Biochemist: What surface does this nanobody cover on its target, a helix-turn-helix transcriptional regulator from Actinomycetota?

The target sequence is MPEVQADAHRVLCHIDELLAERGMTQTELAQRMGLSLVNLSILKNNRARAIRFSTLTALCDALQCQPGDLFSVRSGATTVHAPDGQP

The starting nanobody is QVQLQESGGGLVQSGGSLRLSCAASRNISSFWLTGWYRQAPGNQRELVASISRYGGTYYVDSVKGRFTISRDIAENTVYLQMNSLNPEDTAVYYCKGIIIRDPIVNYYWGKGTQVTVSS

The two are predicted to dock like this:
Amino acid sequence: MPEVQADAHRVLCHIDELLAERGMTQTELAQRMGLSLVNLSILKNNRARAIRFSTLTALCDALQCQPGDLFSVRSGATTVHAPDGQP
Amino acid sequence: QVQLQESGGGLVQSGGSLRLSCAASRNISSFWLTGWYRQAPGNQRELVASISRYGGTYYVDSVKGRFTISRDIAENTVYLQMNSLNPEDTAVYYCKGIIIRDPIVNYYWGKGTQVTVSS
């Protein structure tokens, strides 16, 4: 059976869209935050399991945004609890 | 149907001010990002300023300290206050709105308003 982690997160990060709209590179963002490119890549590609509030603050300062602008939660409609619920 | 309508453009002398308005046909709080772009003849359209759903503002370096983006949710309108204008600010100014309905991102543009700054 393919391994599906229970409660795999559905948080989507919109850093790439903000970078695109502002013409800012991820290298420039990482420099402003004092964050490695590797750690930024993990975050912006939805692979982070957590974010420290200090990192969130630095991110919002560098992108001049609020936390709600950075993240949304993808709808769970495609993972409805009973898609395999054949009676 | 989402529509954006700009107004407030015109001719102004160098050093003058203008306020652009962008009226939206739907609640502006539904936009993830709204902003102003401009395009001078022969140039690519470029960002000027943007405001996010939760109030984050961003300005390109060439307008920092001179331009202010704001919004009035009750009026469904985004504003660009442009002060200390110079001839390099001459362009057609466009309002842009972005709506994110994961995984879909939709972009909406106004028709533009001309700003001309005489020396």
């Amino acid at each position: 059976m393919p391994e599906v982690q229970a409660d795999a997160h559905r948080v989507l990060c919109h850093i790439d869209e903000l970078l695109a709209e502002r013409g800012m590179t991820q290298t420039e963002l990482a420099q402003r935050m004092g964050l490695s490119l590797v750690n930024l890549s993990i975050l912006k590609n939805n692979r982070a399991r957590a974010i420290r509030f200090s990192t969130l603050t630095a991110l919002c300062d560098a992108l001049q945004c609020q936390p709600g602008d950075l993240f949304s939660v993808r709808s769970g409609a495609t993972t409805v609890h009973a898609p395999d619920g054949q009676p | 149907q989402v529509q954006l309508q700009e107004s407030g453009g015109g001719l102004v002398q160098s050093g003058g001010s203008l306020r652009l308005s962008c009226a939206a046909s739907r609640n502006i709080s539904s936009f993830w990002l709204t902003g102003w772009y401009r395009q001078a003849p022969g140039n690519q359209r470029e960002l000027v300023a943007s405001i996010s759903r939760y109030g984050g503002t961003y300005y390109v370096d060439s307008v920092k300290g001179r331009f202010t983006i704001s919004r009035d949710i009750a009026e469904n309108t985004v504003y660009l206050q442009m002060n200390s204008l110079n001839p390099e600010d001459t362009a057609v100014y466009y309002c842009k709105g972005i709506i994110i309905r994961d995984p879909i991102v939709n972009y909406y543009w106004g028709k533009g308003t001309q700003v001309t700054v005489s020396s």

Structural biologist: It covers a largely helical patch, including the target's Leu18, Glu21, Arg22 and Asp69, plus nearby loop and strand residues. Nanobody numbering is sequential along the chain. All structures and binding changes here are computed, not measured.

Biochemist: Each round mutates the parent sequence, the best nanobody so far. Would Tyr54 to Phe, in CDR2, bind less well than the starting parent?

Structural biologist: No, about as well, by prediction. Phe still rests against the target's Gln66, Gly68 and Asp69 and keeps its backbone hydrogen bond to Asp69, so the hydroxyl seems dispensable. The parent stays.

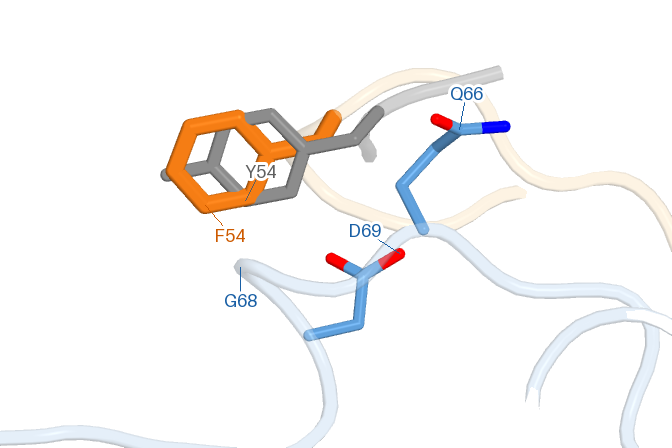
Tyr54 to Phe beside Gln66, Gly68 and Asp69, with the old side chain gray, the new one orange and target residues blue. The close-ups each come from a single predicted structure, whose polar contacts are dashed; a bond that most other predictions lack is treated as absent in the text.

Biochemist: How would you describe the impact of Tyr54 to Ile?

Structural biologist: Negligible, most likely, so it isn't kept. Ile touches the target's Gly68 and Asp69 but loses Gln66 and the backbone bond, and the nanobody's Ser52 stops packing against Asp69. Gains may compensate: its Ile100 reaches the target's Glu17, and its Asp102 forms a salt bridge with Arg74.

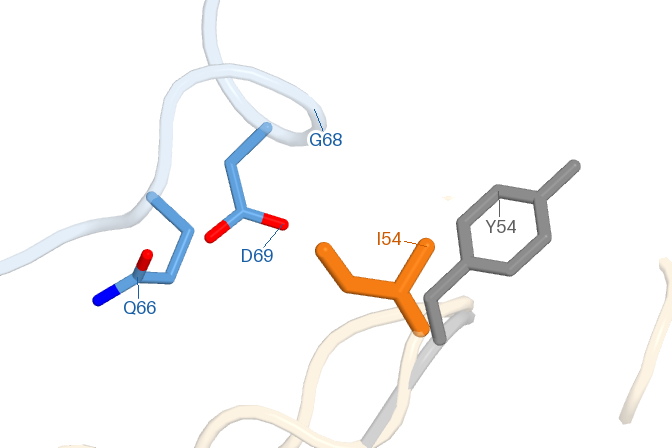
Tyr54 to Ile near Gln66, Gly68 and Asp69, with the old binder laid onto the new pose.

Biochemist: Is Tyr54 to Phe with Ile98 to Arg, in CDR3, predicted to strengthen or weaken binding?

Structural biologist: Predicted to weaken it greatly, with no reliable placement of the nanobody. Phe54 alone is tolerated, which implicates Arg98. Ile98 lies against the target's Glu21, already paired with the nanobody's Lys96, so another long, positive side chain may crowd that site.

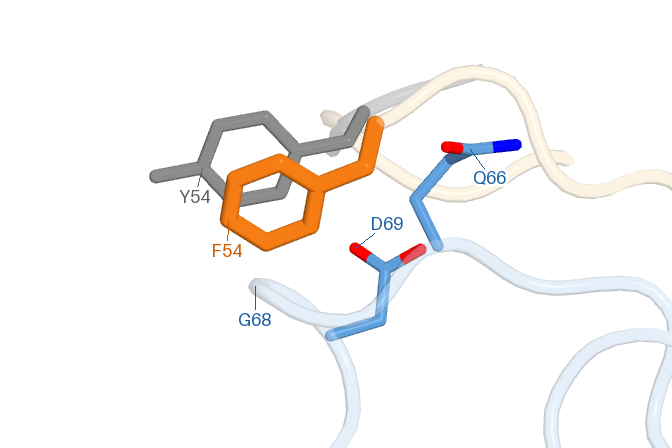
Tyr54 to Phe near Gln66, Gly68 and Asp69, with the variant laid onto the earlier design's pose.

Biochemist: Tell me if Tyr58 to Asn, in CDR2, compromises binding.

Structural biologist: Yes, predicted binding is compromised. The Tyr ring lies against the target's Arg22 and Gln64. Asn probably cannot supply that broad surface, though the variant's pose is too uncertain to tell.

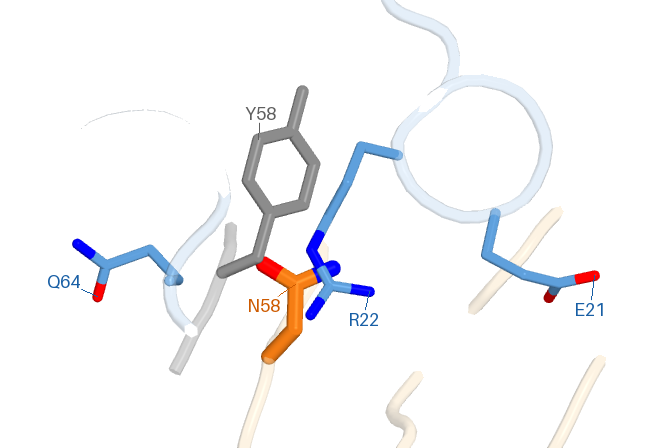
Tyr58 to Asn near Glu21, Arg22 and Gln64.

Biochemist: With Thr57 to Ser next door, would you call the result a stronger or weaker binder?

Structural biologist: Neither; predicted binding is comparable. Both residues only graze the target's Gln64, so the lost methyl group apparently contributes little. Thr stays.

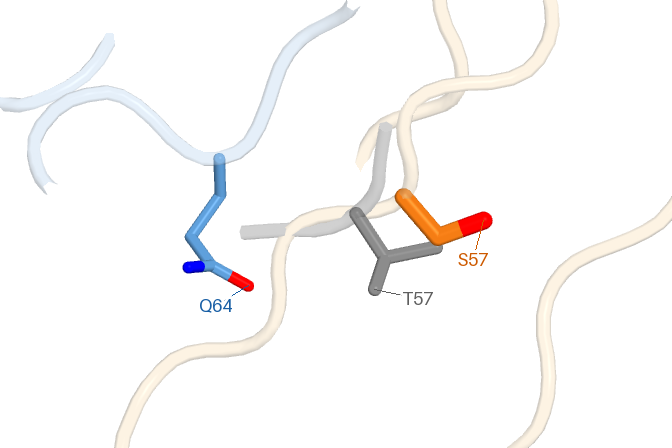
Thr57 to Ser beside Gln64.

Biochemist: Is binding preserved with Ile100 to Leu and Tyr107 to Asn, both in CDR3?

Structural biologist: Yes, essentially preserved in the prediction. Leu meets the target's His14 as Ile does. Asn gives up Tyr's hydrogen bond to Glu17 and merely brushes Glu21, suggesting that bond is not essential. The parent is unchanged.

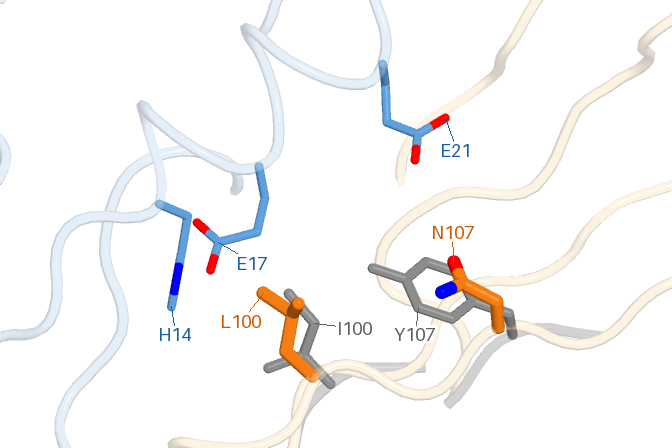
Ile100 to Leu and Tyr107 to Asn near His14, Glu17 and Glu21.

Biochemist: Would Gly56 to Arg with Tyr58 to Trp, both in CDR2, bind less well than the parent?

Structural biologist: Yes, far less well by prediction, and without a dependable pose. Gly56 skims the target's Gln64, Cys65 and Asp69, while Tyr58 covers Arg22 and Gln64. Both replacements are bulkier and might not fit, but their effects cannot be separated.

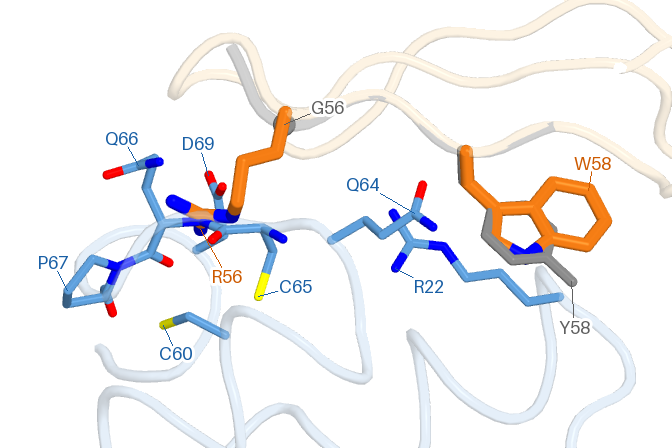
Gly56 to Arg and Tyr58 to Trp near Arg22, Gln64, Cys65 and Asp69, with the variant laid onto the earlier design's pose.

Biochemist: What is the impact of Gly56 to Asp alone?

Structural biologist: Negative, most likely. The model cannot place this variant with confidence, but a carboxylate where Gly sits could be repelled by the target's Asp69.

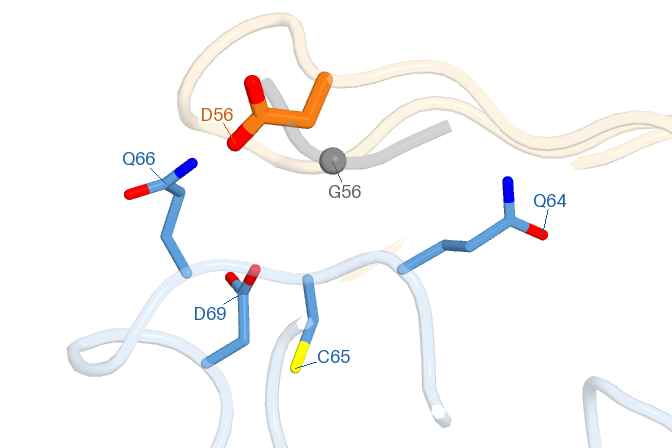
Gly56 to Asp near Gln64, Cys65, Gln66 and Asp69.

Biochemist: Is Gly56 to Ser predicted to strengthen or weaken binding?

Structural biologist: Neither; predicted binding stays about the same. Small, neutral Ser touches the target's Cys65 and hydrogen bonds to Asp69. However, the nanobody's Ser52 loses its packing against Asp69, and its Tyr54 loses Gln66. It looks like an even trade, and Gly remains.

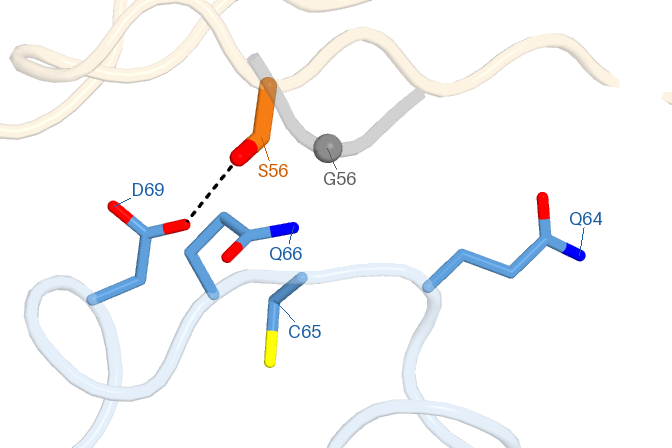
Gly56 to Ser near Gln64, Cys65, Gln66 and Asp69.

Biochemist: Does Tyr58 to Ser compromise binding?

Structural biologist: Yes, predicted binding falls, and the pose becomes uncertain. As with Asn, a small polar residue seems a poor substitute for a ring against the target's Arg22 and Gln64. The starting sequence is still the parent.

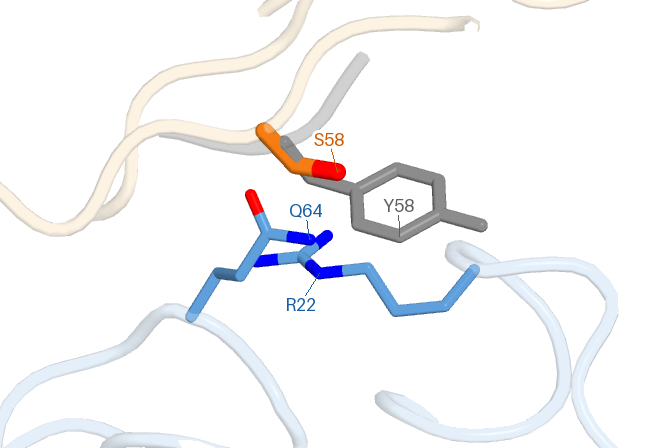
Tyr58 to Ser near Arg22 and Gln64.

Biochemist: Would Ser52 to Leu, in CDR2, give a stronger or weaker binder?

Structural biologist: Stronger, by prediction. Ser touches and hydrogen bonds to the target's Asp69. Leu gives up the bond but keeps the contact, and also reaches Leu18 and Cys65. Covering those nonpolar side chains probably outweighs the loss. Leu52 enters the parent sequence.

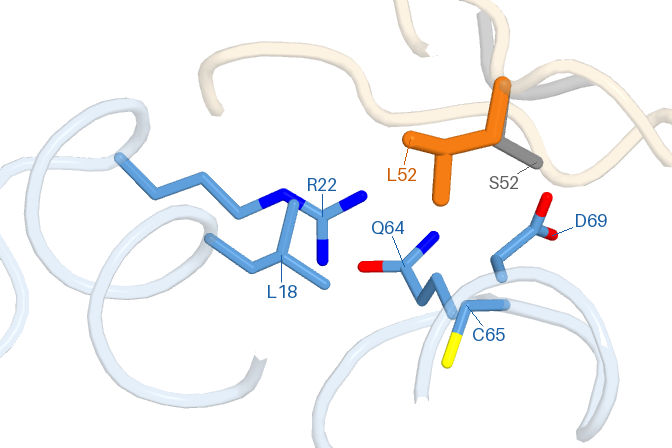
Ser52 to Leu near Leu18, Cys65 and Asp69.

Biochemist: On that parent, is binding preserved with Ser50 to Tyr, also in CDR2?

Structural biologist: Preserved and improved, the model predicts. Ser hardly reaches the target's Arg22, whereas Tyr lies against both Arg22 and Leu18. An aromatic ring suits both arginine's flat, charged end and leucine's hydrocarbon surface. Although the nanobody's Tyr107 loses contact with Glu17, Tyr50 is carried forward.

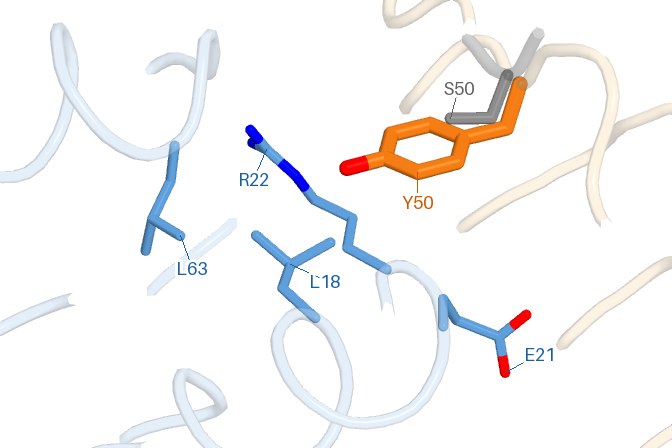
Ser50 to Tyr near Leu18, Glu21, Arg22 and Leu63.

Biochemist: Would Arg53 to Lys with Thr57 to Ile, in the same loop, bind less well than this parent?

Structural biologist: No, it is predicted to bind better, and both are kept. Arg53's backbone bond to the target's Asp69 disappears, leaving Lys in marginal contact, but the nanobody's Gly56 gains one. Thr57 already has a backbone bond to the target's Gln64 in this parent; Ile retains it and adds a backbone-to-backbone bond. The loop may sit more snugly, though neither mutation can be credited alone.

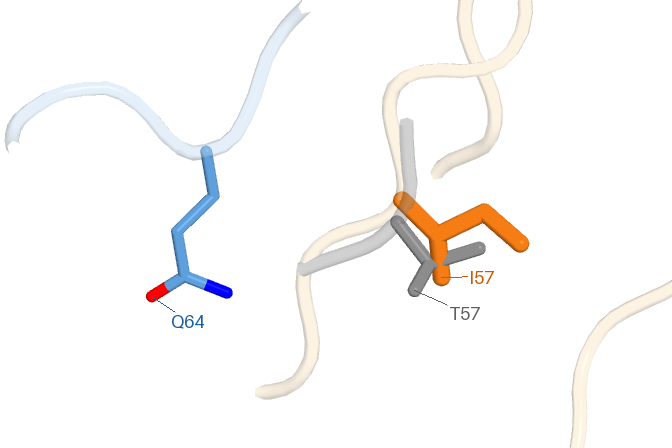
Thr57 to Ile beside Gln64.

Biochemist: How would you describe the impact of Tyr58 to Arg with Asp102 to Tyr, in CDR3?

Structural biologist: Strongly negative, most likely, so the parent stands. Arg58 hydrogen bonds to the target's Gln64 but presses a positive charge against Arg22. Tyr102 keeps contact with the target's Leu12 and adds Arg74, yet loses Asp's hydrogen bond to Ser72. Repulsion is a plausible cause, but either mutation could contribute.

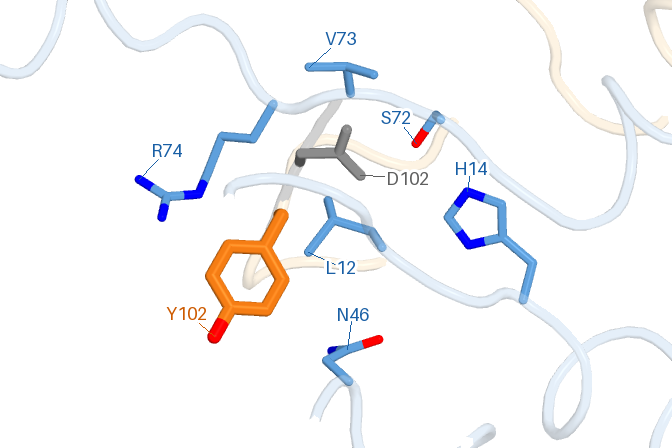
Asp102 to Tyr near Leu12, Ser72 and Arg74.

Biochemist: Is Tyr54 to Phe predicted to strengthen or weaken binding in the current parent?

Structural biologist: Neither; predicted binding hardly moves. Both rings contact the target's Gly68 and Asp69, and the backbone bond to Asp69 persists. Again the hydroxyl seems unimportant, and Tyr stays.

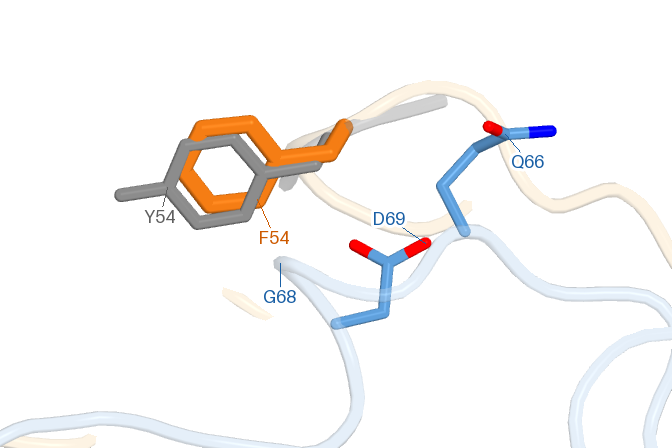
Tyr54 to Phe near Gln66, Gly68 and Asp69.

Biochemist: Tell me if returning Tyr50 to Ser compromises binding.

Structural biologist: Yes, predicted binding drops, so Tyr is retained. Ser hydrogen bonds to the target's Arg22, but the ring's packing against Leu18 and Arg22 is gone, and the nanobody's Trp32 loses His14. Covering this patch appears to matter more than one hydrogen bond.

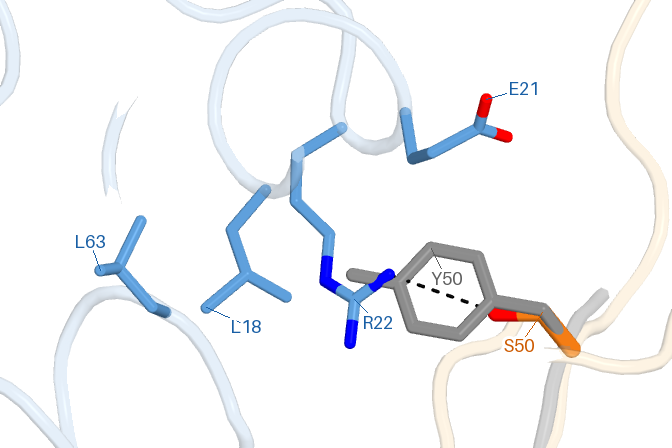
Tyr50 to Ser near Leu18, Glu21, Arg22 and Leu63.

Biochemist: Which design comes out best overall?

Structural biologist: The one combining Ser50 to Tyr, Ser52 to Leu, Arg53 to Lys and Thr57 to Ile. It is predicted to bind far better than the start, with a confidently modelled interface.

Its sequence is QVQLQESGGGLVQSGGSLRLSCAASRNISSFWLTGWYRQAPGNQRELVAYILKYGGIYYVDSVKGRFTISRDIAENTVYLQMNSLNPEDTAVYYCKGIIIRDPIVNYYWGKGTQVTVSS

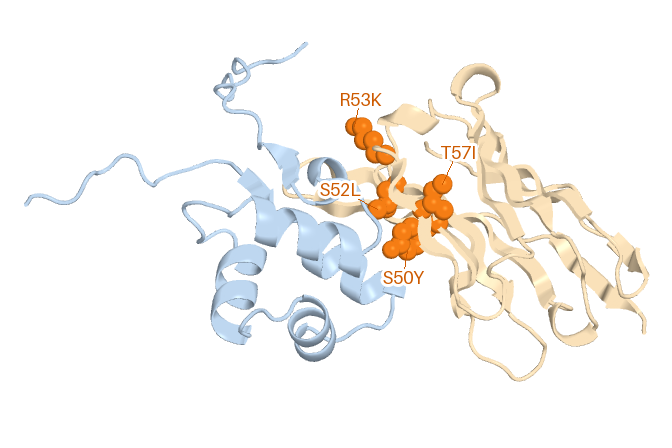
The whole final complex, with the target pale blue, the binder pale orange and side chains that differ from the start as orange spheres.

Biochemist: So what does this target want from a binder?

Structural biologist: The predictions favor nonpolar and aromatic cover over the target's Leu18, Cys65 and Arg22, supplied by the nanobody's Leu52, Tyr50 and Tyr58, with CDR2 backbone bonds to Gln64 and Asp69. The nanobody's Trp32 spans the target's His14, Glu17 and Leu18, while its Leu33, Tyr37, Lys96 and Ile98 surround Glu21, though of these only Ile98 is varied. Nanobody position 54 accepts Tyr, Phe or Ile, position 100 appears to take Ile or Leu, and position 56 suits something small and neutral. The predictions disfavor small polar residues at 50 or 58, Asp at 56, probably Arg at 98, and possibly a positive charge facing the target's Arg22.